Side-chain changes in a nanobody against an Acidianus SHSP domain-containing protein

The site on this SHSP domain-containing protein from Acidianus mixes nonpolar and charged surface. A binder must cover methionine, leucine and aromatic side chains while offering polar partners to neighboring carboxylates and exposed strand backbone. All structures and binding effects here are computed estimates that await experimental confirmation.

Target: MPAFRDLYDLVKKMMEEEEKEFKKMEEEIKKEFNEPLYTYYETDKEIYYIVDVPHLESQTLYIKMENNKLELSCKDKYGKCYHLELPVNNVEKYDVDVVRNKGFIKIILKKKSA

Starting nanobody, the first lead: EVQLVESGGGVVQPGGSLRLSCAASGFTLDFRYLYWYRQAAGIERELIASIGPGDRTVYVDSVKGRFTISRDNSENTMYLQMNSLRAEDTGLYYCAASVLAFSSPDSLDDLYWGQGTLVTVSS

The predicted pose of the binder on its target:
């Protein structure tokens, strides 16, 4: 038995359990979904995606970045399912925000420094 | 501009109470893991409380039963209610929010950070 678990281990366990619930929802969404409209643009330092999900139910929003791909799954307040997969390259980190009154999901990808 | 701003710190006697607030602007807290960290003099910043997007909470043993983390998504604000304060609770308290809902709390570059609010517990 290793040393006593610390708070980071407890948080990681809680996160794993909660993410399992979101992955189950993602699997159900991927069976039948709508691809949301989005806008893409790029500057020297950043890449922007603005994803339009009218009436977004924000507690259903699941975003992950794996294997040079950003995946987004969510539902609106009427149960309509959305899924979007976006290729990502040369990204150091990213930022996500939701514009509450509009249902826009803003994803900002920070490019690696030259 | 993305900001987290802590408030509510101050000087309090042992056994007293304080309520810390962490207000977000320029982004929303809704789907994020939220954290409180504290830093005592000469010690590295330590995680003390966490609340997930589903409102599940965990605490370090030394604050369990005395501190309560909570969030109010409509106010875009997180709180830390601190009761039965002790001298060892003295320190600079930081709020933090995950960039993604499932960013690890020990990946400090994957968090948004506040500037800190000072809590002093002295007899």
């Amino acid at each position: 038995m290793p040393a006593f678990r610390d708070l980071y281990d407890l948080v990681k366990k809680m996160m794993e359990e909660e993410e399992k619930e979101f992955k189950k929802m993602e699997e159900e969404i991927k069976k039948e979904f709508n691809e949301p409209l989005y806008t893409y643009y790029e500057t020297d330092k950043e890449i922007y995606y603005i994803v339009d999900v009218p009436h977004l139910e924000s507690q259903t929003l699941y975003i992950k970045m794996e294997n040079n791909k950003l995946e987004l799954s969510c539902k609106d307040k009427y149960g309509k399912c959305y899924h979007l997969e976006l290729p990502v390259n040369n990204v150091e980190k990213y930022d996500v925000d939701v514009v509450r009154n509009k249902g826009f999901i803003k994803i900002i990808l920070k490019k690696k420094s030259a | 501009e993305v900001q987290l701003v802590e408030s509510g710190g101050g000087v309090v006697q042992p056994g007293g109470s304080l309520r810390l607030s962490c207000a977000a602007s320029g982004f929303t807290l809704d789907f994020r893991y939220l954290y409180w960290y504290r830093q005592a003099a000469g010690i590295e910043r330590e995680l003390i409380a966490s609340i997930g997007p589903g409102d599940r909470t965990v605490y370090v043993d030394s604050v369990k039963g005395r501190f309560t983390i909570s969030r109010d998504n409509s106010e875009n604000t997180m709180y830390l209610q601190m009761n039965s304060l002790r001298a060892e609770d003295t320190g600079l308290y930081y709020c933090a929010a995950s960039v993604l809902a499932f960013s690890s709390p020990d990946s400090l570059d994957d968090l948004y950070w506040g500037q800190g609010t000072l809590v002093t517990v002295s007899s």

Numbering is sequential along each chain, not by antibody convention. Changed residues always belong to the binder, and their contact partners to the target.

1. Thr28 to Gln is paired with Gly54 to Asn. In CDR1, Thr28 touches target Arg100 and hydrogen-bonds through its backbone to Asp97; in CDR2, Gly54 grazes Glu18. For binding, the pair is predicted to be strongly detrimental. No reliable complex emerges, so contacts cannot identify the cause.

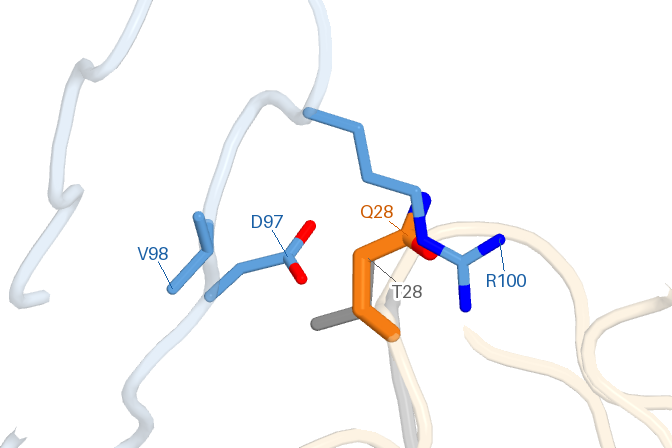
Thr28 to Gln, overlaid on the earlier pose, with the old side chain gray, the new one orange and target Asp97, Val98 and Arg100 blue. Dashes in these pictures mark polar contacts in a single prediction; the text goes by what most predictions agree on, which may be fewer bonds.

2. This variant combines Gly52 to Asn, Arg56 to Asn, Leu100 to Tyr and Pro105 to Ser. Gly52 has no stable partner, while Arg56 meets target Met14 and pairs with Glu17. In CDR3, Leu100 contacts Ile63 and Tyr94, and Pro105 contacts Tyr8 and Val11. Given these changes, the nanobody is predicted to bind far worse. Its placement becomes uncertain; the removed salt bridge is one possible cause.

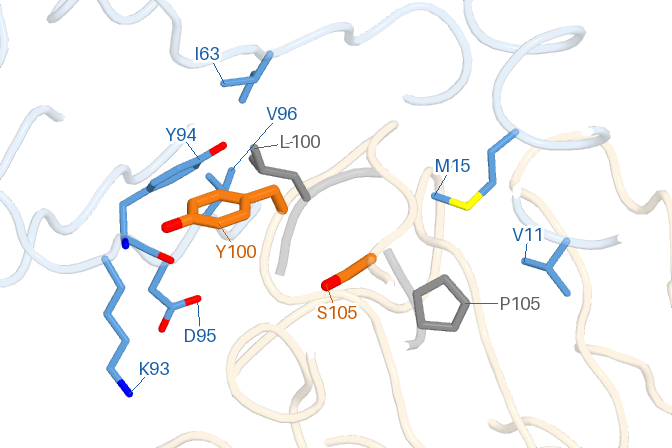
Leu100 to Tyr and Pro105 to Ser, overlaid on the earlier pose near target Val11, Ile63 and Tyr94.

3. Asp30 to Trp and Tyr33 to Ile alter CDR1. Asp30 bonds to target Ser58 and Arg100, while Tyr33 rests against Met15 and hydrogen-bonds to Glu18. The changes are expected to weaken the complex greatly. No dependable pose results, plausibly because neither replacement can reproduce those polar bonds.

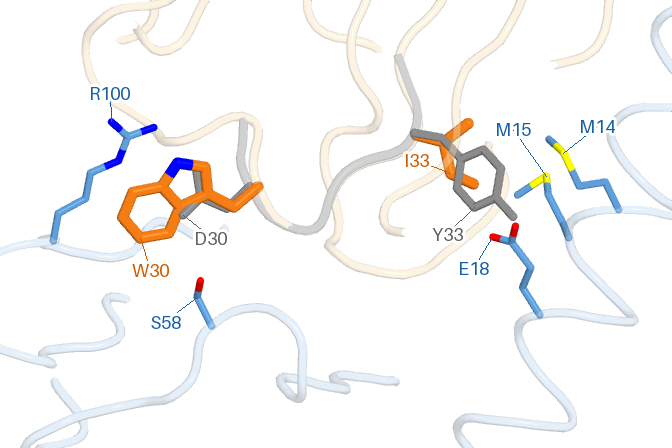
Asp30 to Trp and Tyr33 to Ile, overlaid on the earlier pose near target Glu18, Ser58 and Arg100.

4. Arg56 to Lys accompanies Phe102 to Tyr, Pro105 to Val and Asp106 to Tyr. Arg56 and Pro105 face the target helix, Phe102 spans Met15, Glu18, Glu19, Phe22 and Tyr62, and Asp106 touches Tyr8 and pairs with Lys12. If tested, this variant is predicted to fall far behind the current lead. It cannot be placed reliably, leaving the cause unresolved.

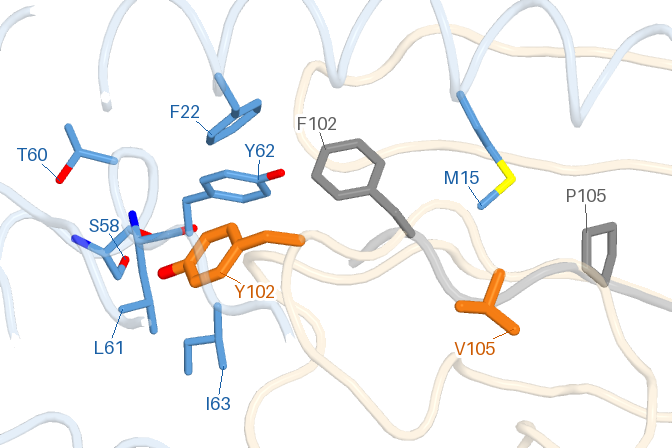
Phe102 to Tyr and Pro105 to Val, overlaid on the earlier pose near target Met15, Phe22 and Tyr62.

5. The changes are Thr28 to Ser, Val99 to Leu, Phe102 to Ile and Pro105 to Arg. Thr28 bonds to target Asp97, Val99 skims Tyr94 and Asp95, and the other two lie against the helix. For binding, the set is computed to be roughly neutral, and it is not retained. In a shifted pose, Ser28 keeps the Asp97 bond, Leu99 meets Asp95, Ile102 contacts Ile63 and Val96, and Arg105 grazes Glu66. New contacts may offset lost ones.

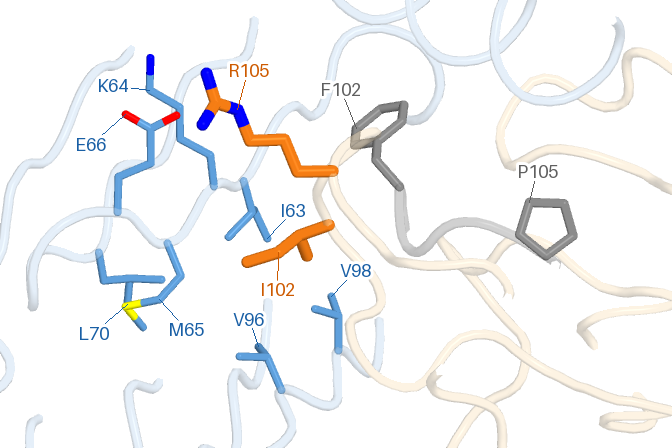
Phe102 to Ile and Pro105 to Arg near target Ile63, Glu66 and Val96, with the old binder overlaid on the new pose.

6. Ser50 to Tyr, Tyr59 to Leu and Ser104 to Val join Phe102 to Thr. The first three positions lightly touch the target helix, which Phe102 contacts broadly. With these changes, the nanobody is expected to bind far worse. No clear pose is found; crowding at position 50 or lost nonpolar surface at 102 could contribute.

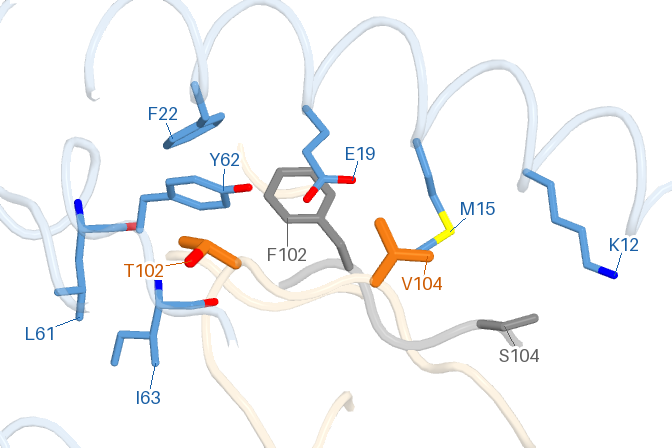
Phe102 to Thr and Ser104 to Val, overlaid on the earlier pose near target Lys12, Met15 and Phe22.

7. Tyr33 to Phe is paired with Pro53 to Ala. Tyr33 hydrogen-bonds to target Glu18, which Pro53 only brushes. The pair is expected to leave the complex about as stable, and is not kept. Phe33 contacts Met14, Met15 and Glu18, while the binder backbone at 53 and 54 bonds to Glu18. Removing proline frees a backbone NH, perhaps compensating for the missing hydroxyl.

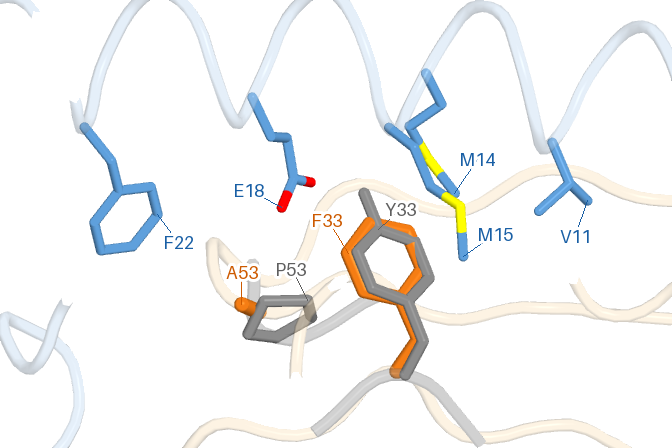
Tyr33 to Phe and Pro53 to Ala near target Met14, Met15 and Glu18.

8. This variant combines Phe27 to Tyr, Phe31 to Tyr, Pro53 to Arg and Gly54 to Thr. Phe27 touches target Asp97, Phe31 covers Leu61, Val96 and Val98, and the CDR2 pair grazes Glu18. It is predicted to come out ahead, and becomes the current lead. Tyr27 loses contact, but Tyr31 bonds to the Ser58 backbone. Arg53 and Thr54 both hydrogen-bond to Glu18 and touch Phe22, and Arg53 pairs with Glu19. Better partners for these carboxylates may explain the gain.

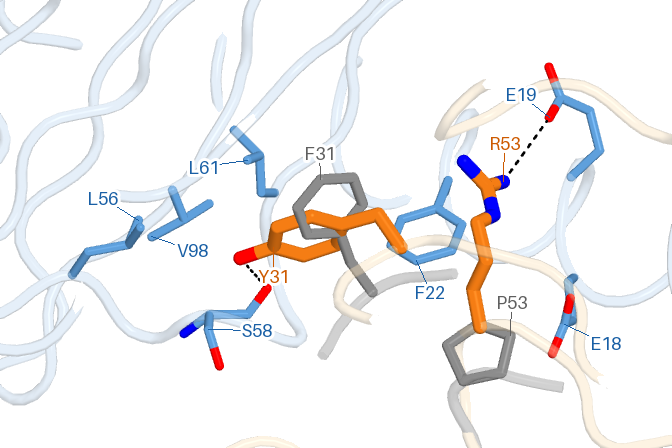
Phe31 to Tyr and Pro53 to Arg near target Glu18, Glu19, Phe22 and Ser58.

9. Val58 to Asn accompanies Ser104 to Arg. Val58 sits among target Leu7, Leu10, Val11 and Met14, and Ser104 touches Met15. The modelled effect on binding is strongly detrimental. No trustworthy pose remains, possibly because an amide and a charge are costly to bury against nonpolar surface.

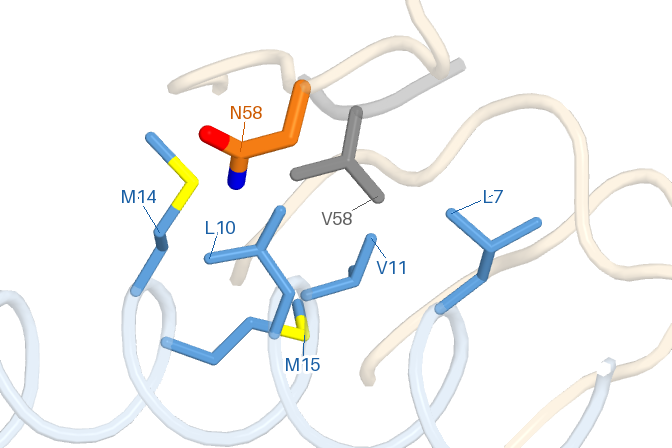
Val58 to Asn near target Leu7, Leu10, Val11 and Met14.

10. The changes are Arg53 to Ala, Thr54 to Phe, Leu100 to Arg and Leu108 to Pro. The CDR2 pair holds target Glu18, Glu19 and Phe22, Leu100 now touches Asp95, and Leu108 brushes Tyr8. So changed, the nanobody is predicted to bind far worse. Its position is unresolved; lost polar side chains in CDR2 or a proline constraint in CDR3 could be responsible.

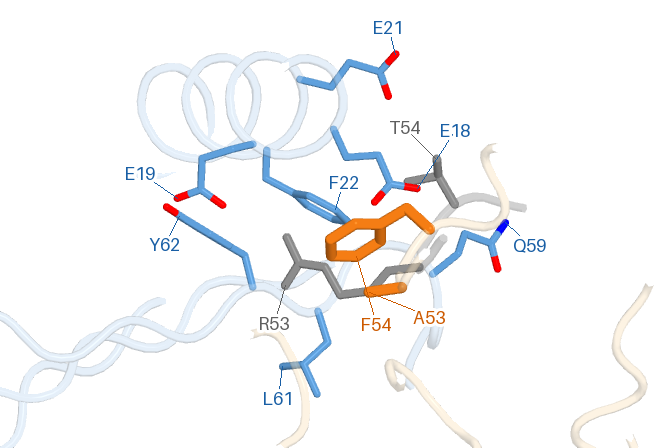
Arg53 to Ala and Thr54 to Phe, overlaid on the earlier pose near target Glu18, Glu19 and Phe22.

11. Tyr31 to Phe and Tyr33 to Phe join Thr54 to Arg and Asp55 to Gly. Tyr31 bonds to target Ser58, Tyr33 touches Met15, and Thr54 bonds to Glu18, which Asp55 skims. The set is expected to weaken the complex greatly. Phe33 gains helix contacts and Arg54 pairs with Glu21, but the pose shifts, Phe31 disengages, and binder Arg32 loses Asp95 and Val96. The gains apparently cannot replace that hold on the strand.

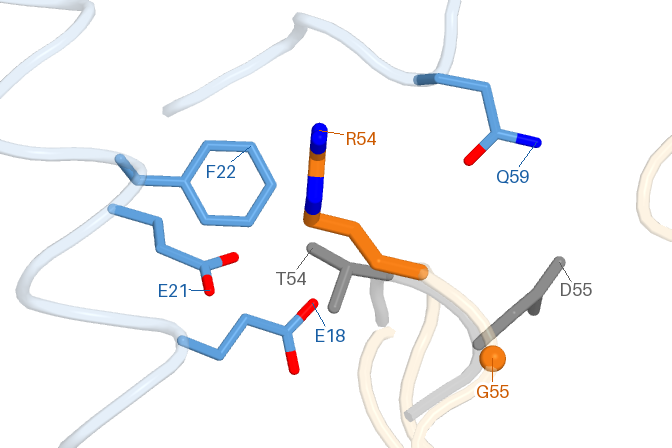
Thr54 to Arg and Asp55 to Gly near target Glu18, Glu21 and Phe22.

12. Leu100 to Glu and Ser103 to Thr alter CDR3. Leu100 lies against target Asp95, while Ser103 has no lasting contact. The variant is predicted to come out ahead of the current lead, and replaces it. Glu100 touches Tyr94 and hydrogen-bonds to its backbone, and Thr103 grazes Met15. Binder Tyr27 regains contact, while Tyr31 loses its Ser58 bond. A hydrogen-bond acceptor may suit this strand better than leucine, although neither change is tested alone.

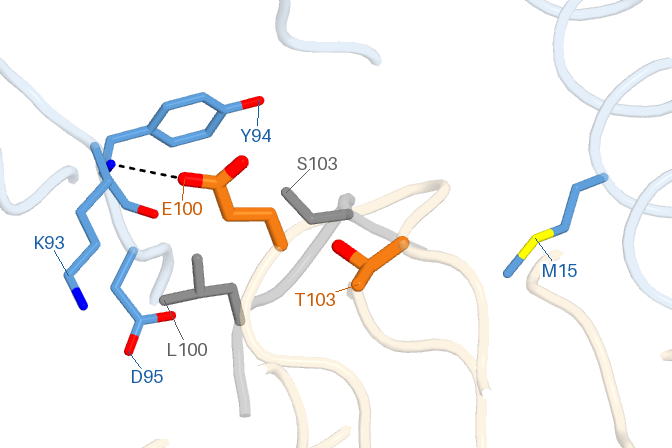
Leu100 to Glu and Ser103 to Thr near target Met15, Tyr94 and Asp95.

13. This variant combines Tyr33 to Leu, Arg53 to Tyr, Thr54 to Arg and Phe102 to Leu. The first three positions hydrogen-bond to target Glu18, and Phe102 contacts Glu19, Phe22 and Tyr62. For binding, the combination is computed to be strongly detrimental. No convincing complex forms, perhaps because Glu18 loses its hydroxyl partners.

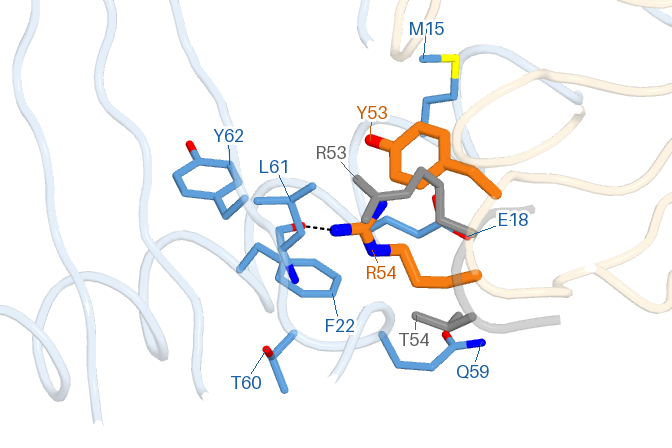
Arg53 to Tyr and Thr54 to Arg near target Glu18, Phe22 and Gln59.

14. Ser98 to Gly, Val99 to Leu, Phe102 to Ile and Tyr112 to His all lie in CDR3. Ser98 has no stable partner, Val99 skims target Tyr94 and Asp95, Phe102 lies by Phe22, and Tyr112 bonds to Asp95. Given these changes, the nanobody is predicted to bind better, and becomes the current lead. Leu99 contacts Tyr94 and Val96, Ile102 moves to Tyr8, and binder Ala101 and Thr103 reach Met15 and Lys12, respectively. Gly98, His112 and Tyr27 of the binder lack steady partners. Loop repacking, possibly eased by glycine, may explain the gain; Leu99 and Ile102 also occur in the neutral variant 5, so context appears to matter.

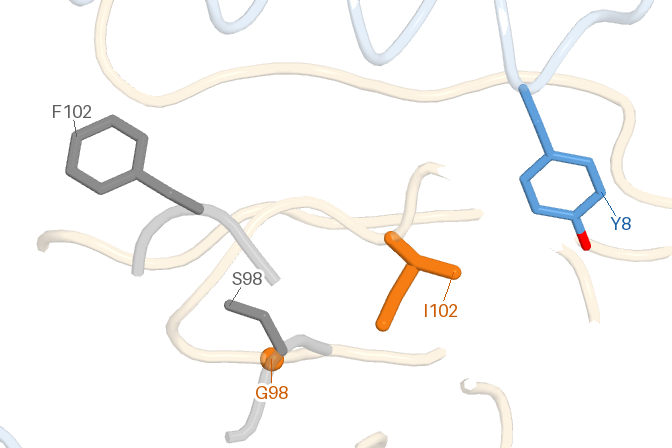
Phe102 to Ile and Ser98 to Gly with target Tyr8, the old binder overlaid on the new pose.

15. The changes are Tyr31 to Phe, Thr54 to Arg, Asp55 to Gly and Pro105 to Ser. Tyr31 now hydrogen-bonds to the target Ile63 backbone, Thr54 to Glu18 and Asp55 to Gln59, while Pro105 touches Tyr8. The set is expected to weaken the complex greatly. Phe31 keeps nonpolar contacts and Arg54 pairs with Glu21, but those side-chain hydrogen bonds disappear, Ser105 only brushes Tyr8, and binder Asp30 loses its Arg100 salt bridge. Together, the losses probably outweigh the new charge pair.

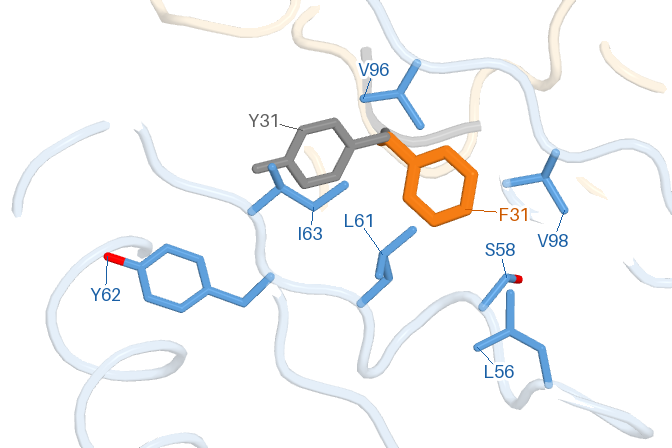
Tyr31 to Phe near target Leu61, Ile63, Val96 and Val98.

16. Asp55 to Asn is paired with Pro105 to Glu. Asp55 bonds to target Gln59, and Pro105 rests against Tyr8. If tested, the variant is predicted to be about level with the current lead, which stays. Asn55 only grazes Glu18 and Gln59, while Glu105 maintains the Tyr8 contact, suggesting that neither the Gln59 bond nor the proline ring is essential.

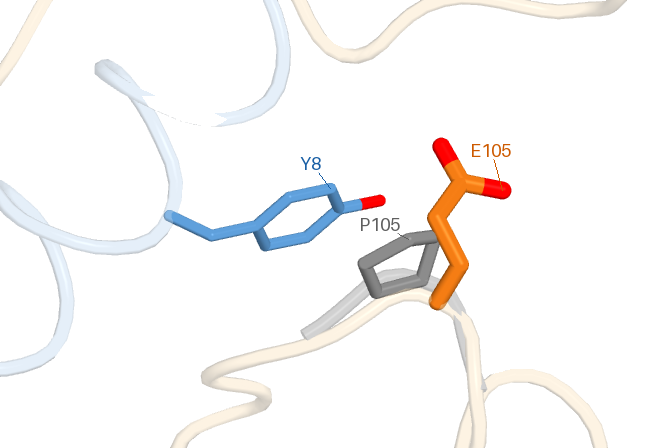
Pro105 to Glu beside target Tyr8.

The best design is variant 14, which also carries the changes of variants 8 and 12 and is predicted to bind far better than the start.

Final sequence: EVQLVESGGGVVQPGGSLRLSCAASGYTLDYRYLYWYRQAAGIERELIASIGRTDRTVYVDSVKGRFTISRDNSENTMYLQMNSLRAEDTGLYYCAAGLEAITSPDSLDDLHWGQGTLVTVSS

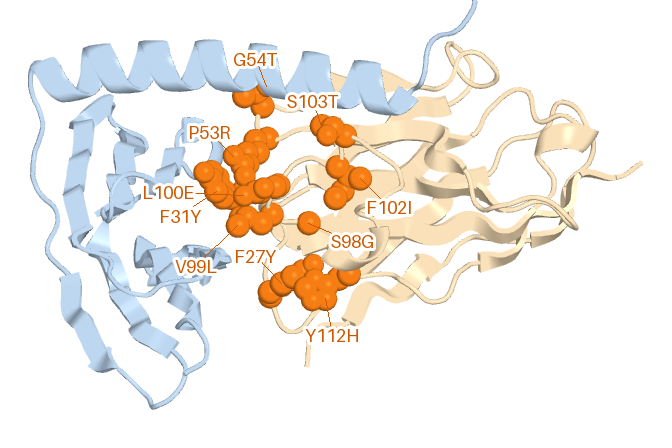
The final complex, with the target pale blue, the binder pale orange and side chains that differ from the start as orange spheres.

The predictions favor a binder that holds both the target's strand and its helix. Along the strand and just beyond it, binder Thr28 bonds to Asp97, acidic Asp30 pairs with Arg100, and basic Arg32 engages Asp95 and the Val96 backbone. Binder Tyr31 offers a ring for nonpolar packing and a hydroxyl for backbone bonding. On the helix, target Glu18 is best served by hydrogen-bond donors: the hydroxyls of binder Tyr33 and Thr54, and the backbone at 53 and 54. Binder Arg56 adds positive charge near the glutamates, while nonpolar Leu47 and Val58 cover the patch around target Leu7. In CDR3, the favored combination places aliphatic Leu99 against target Tyr94 and Val96, and Ile102 against Tyr8.

The predictions disfavor combinations that put polar groups on the nonpolar helix patch, remove Asp30, or place a bulky residue at binder position 54, even when it gains a salt bridge. Because every variant carries several changes, these preferences for individual positions remain inferences.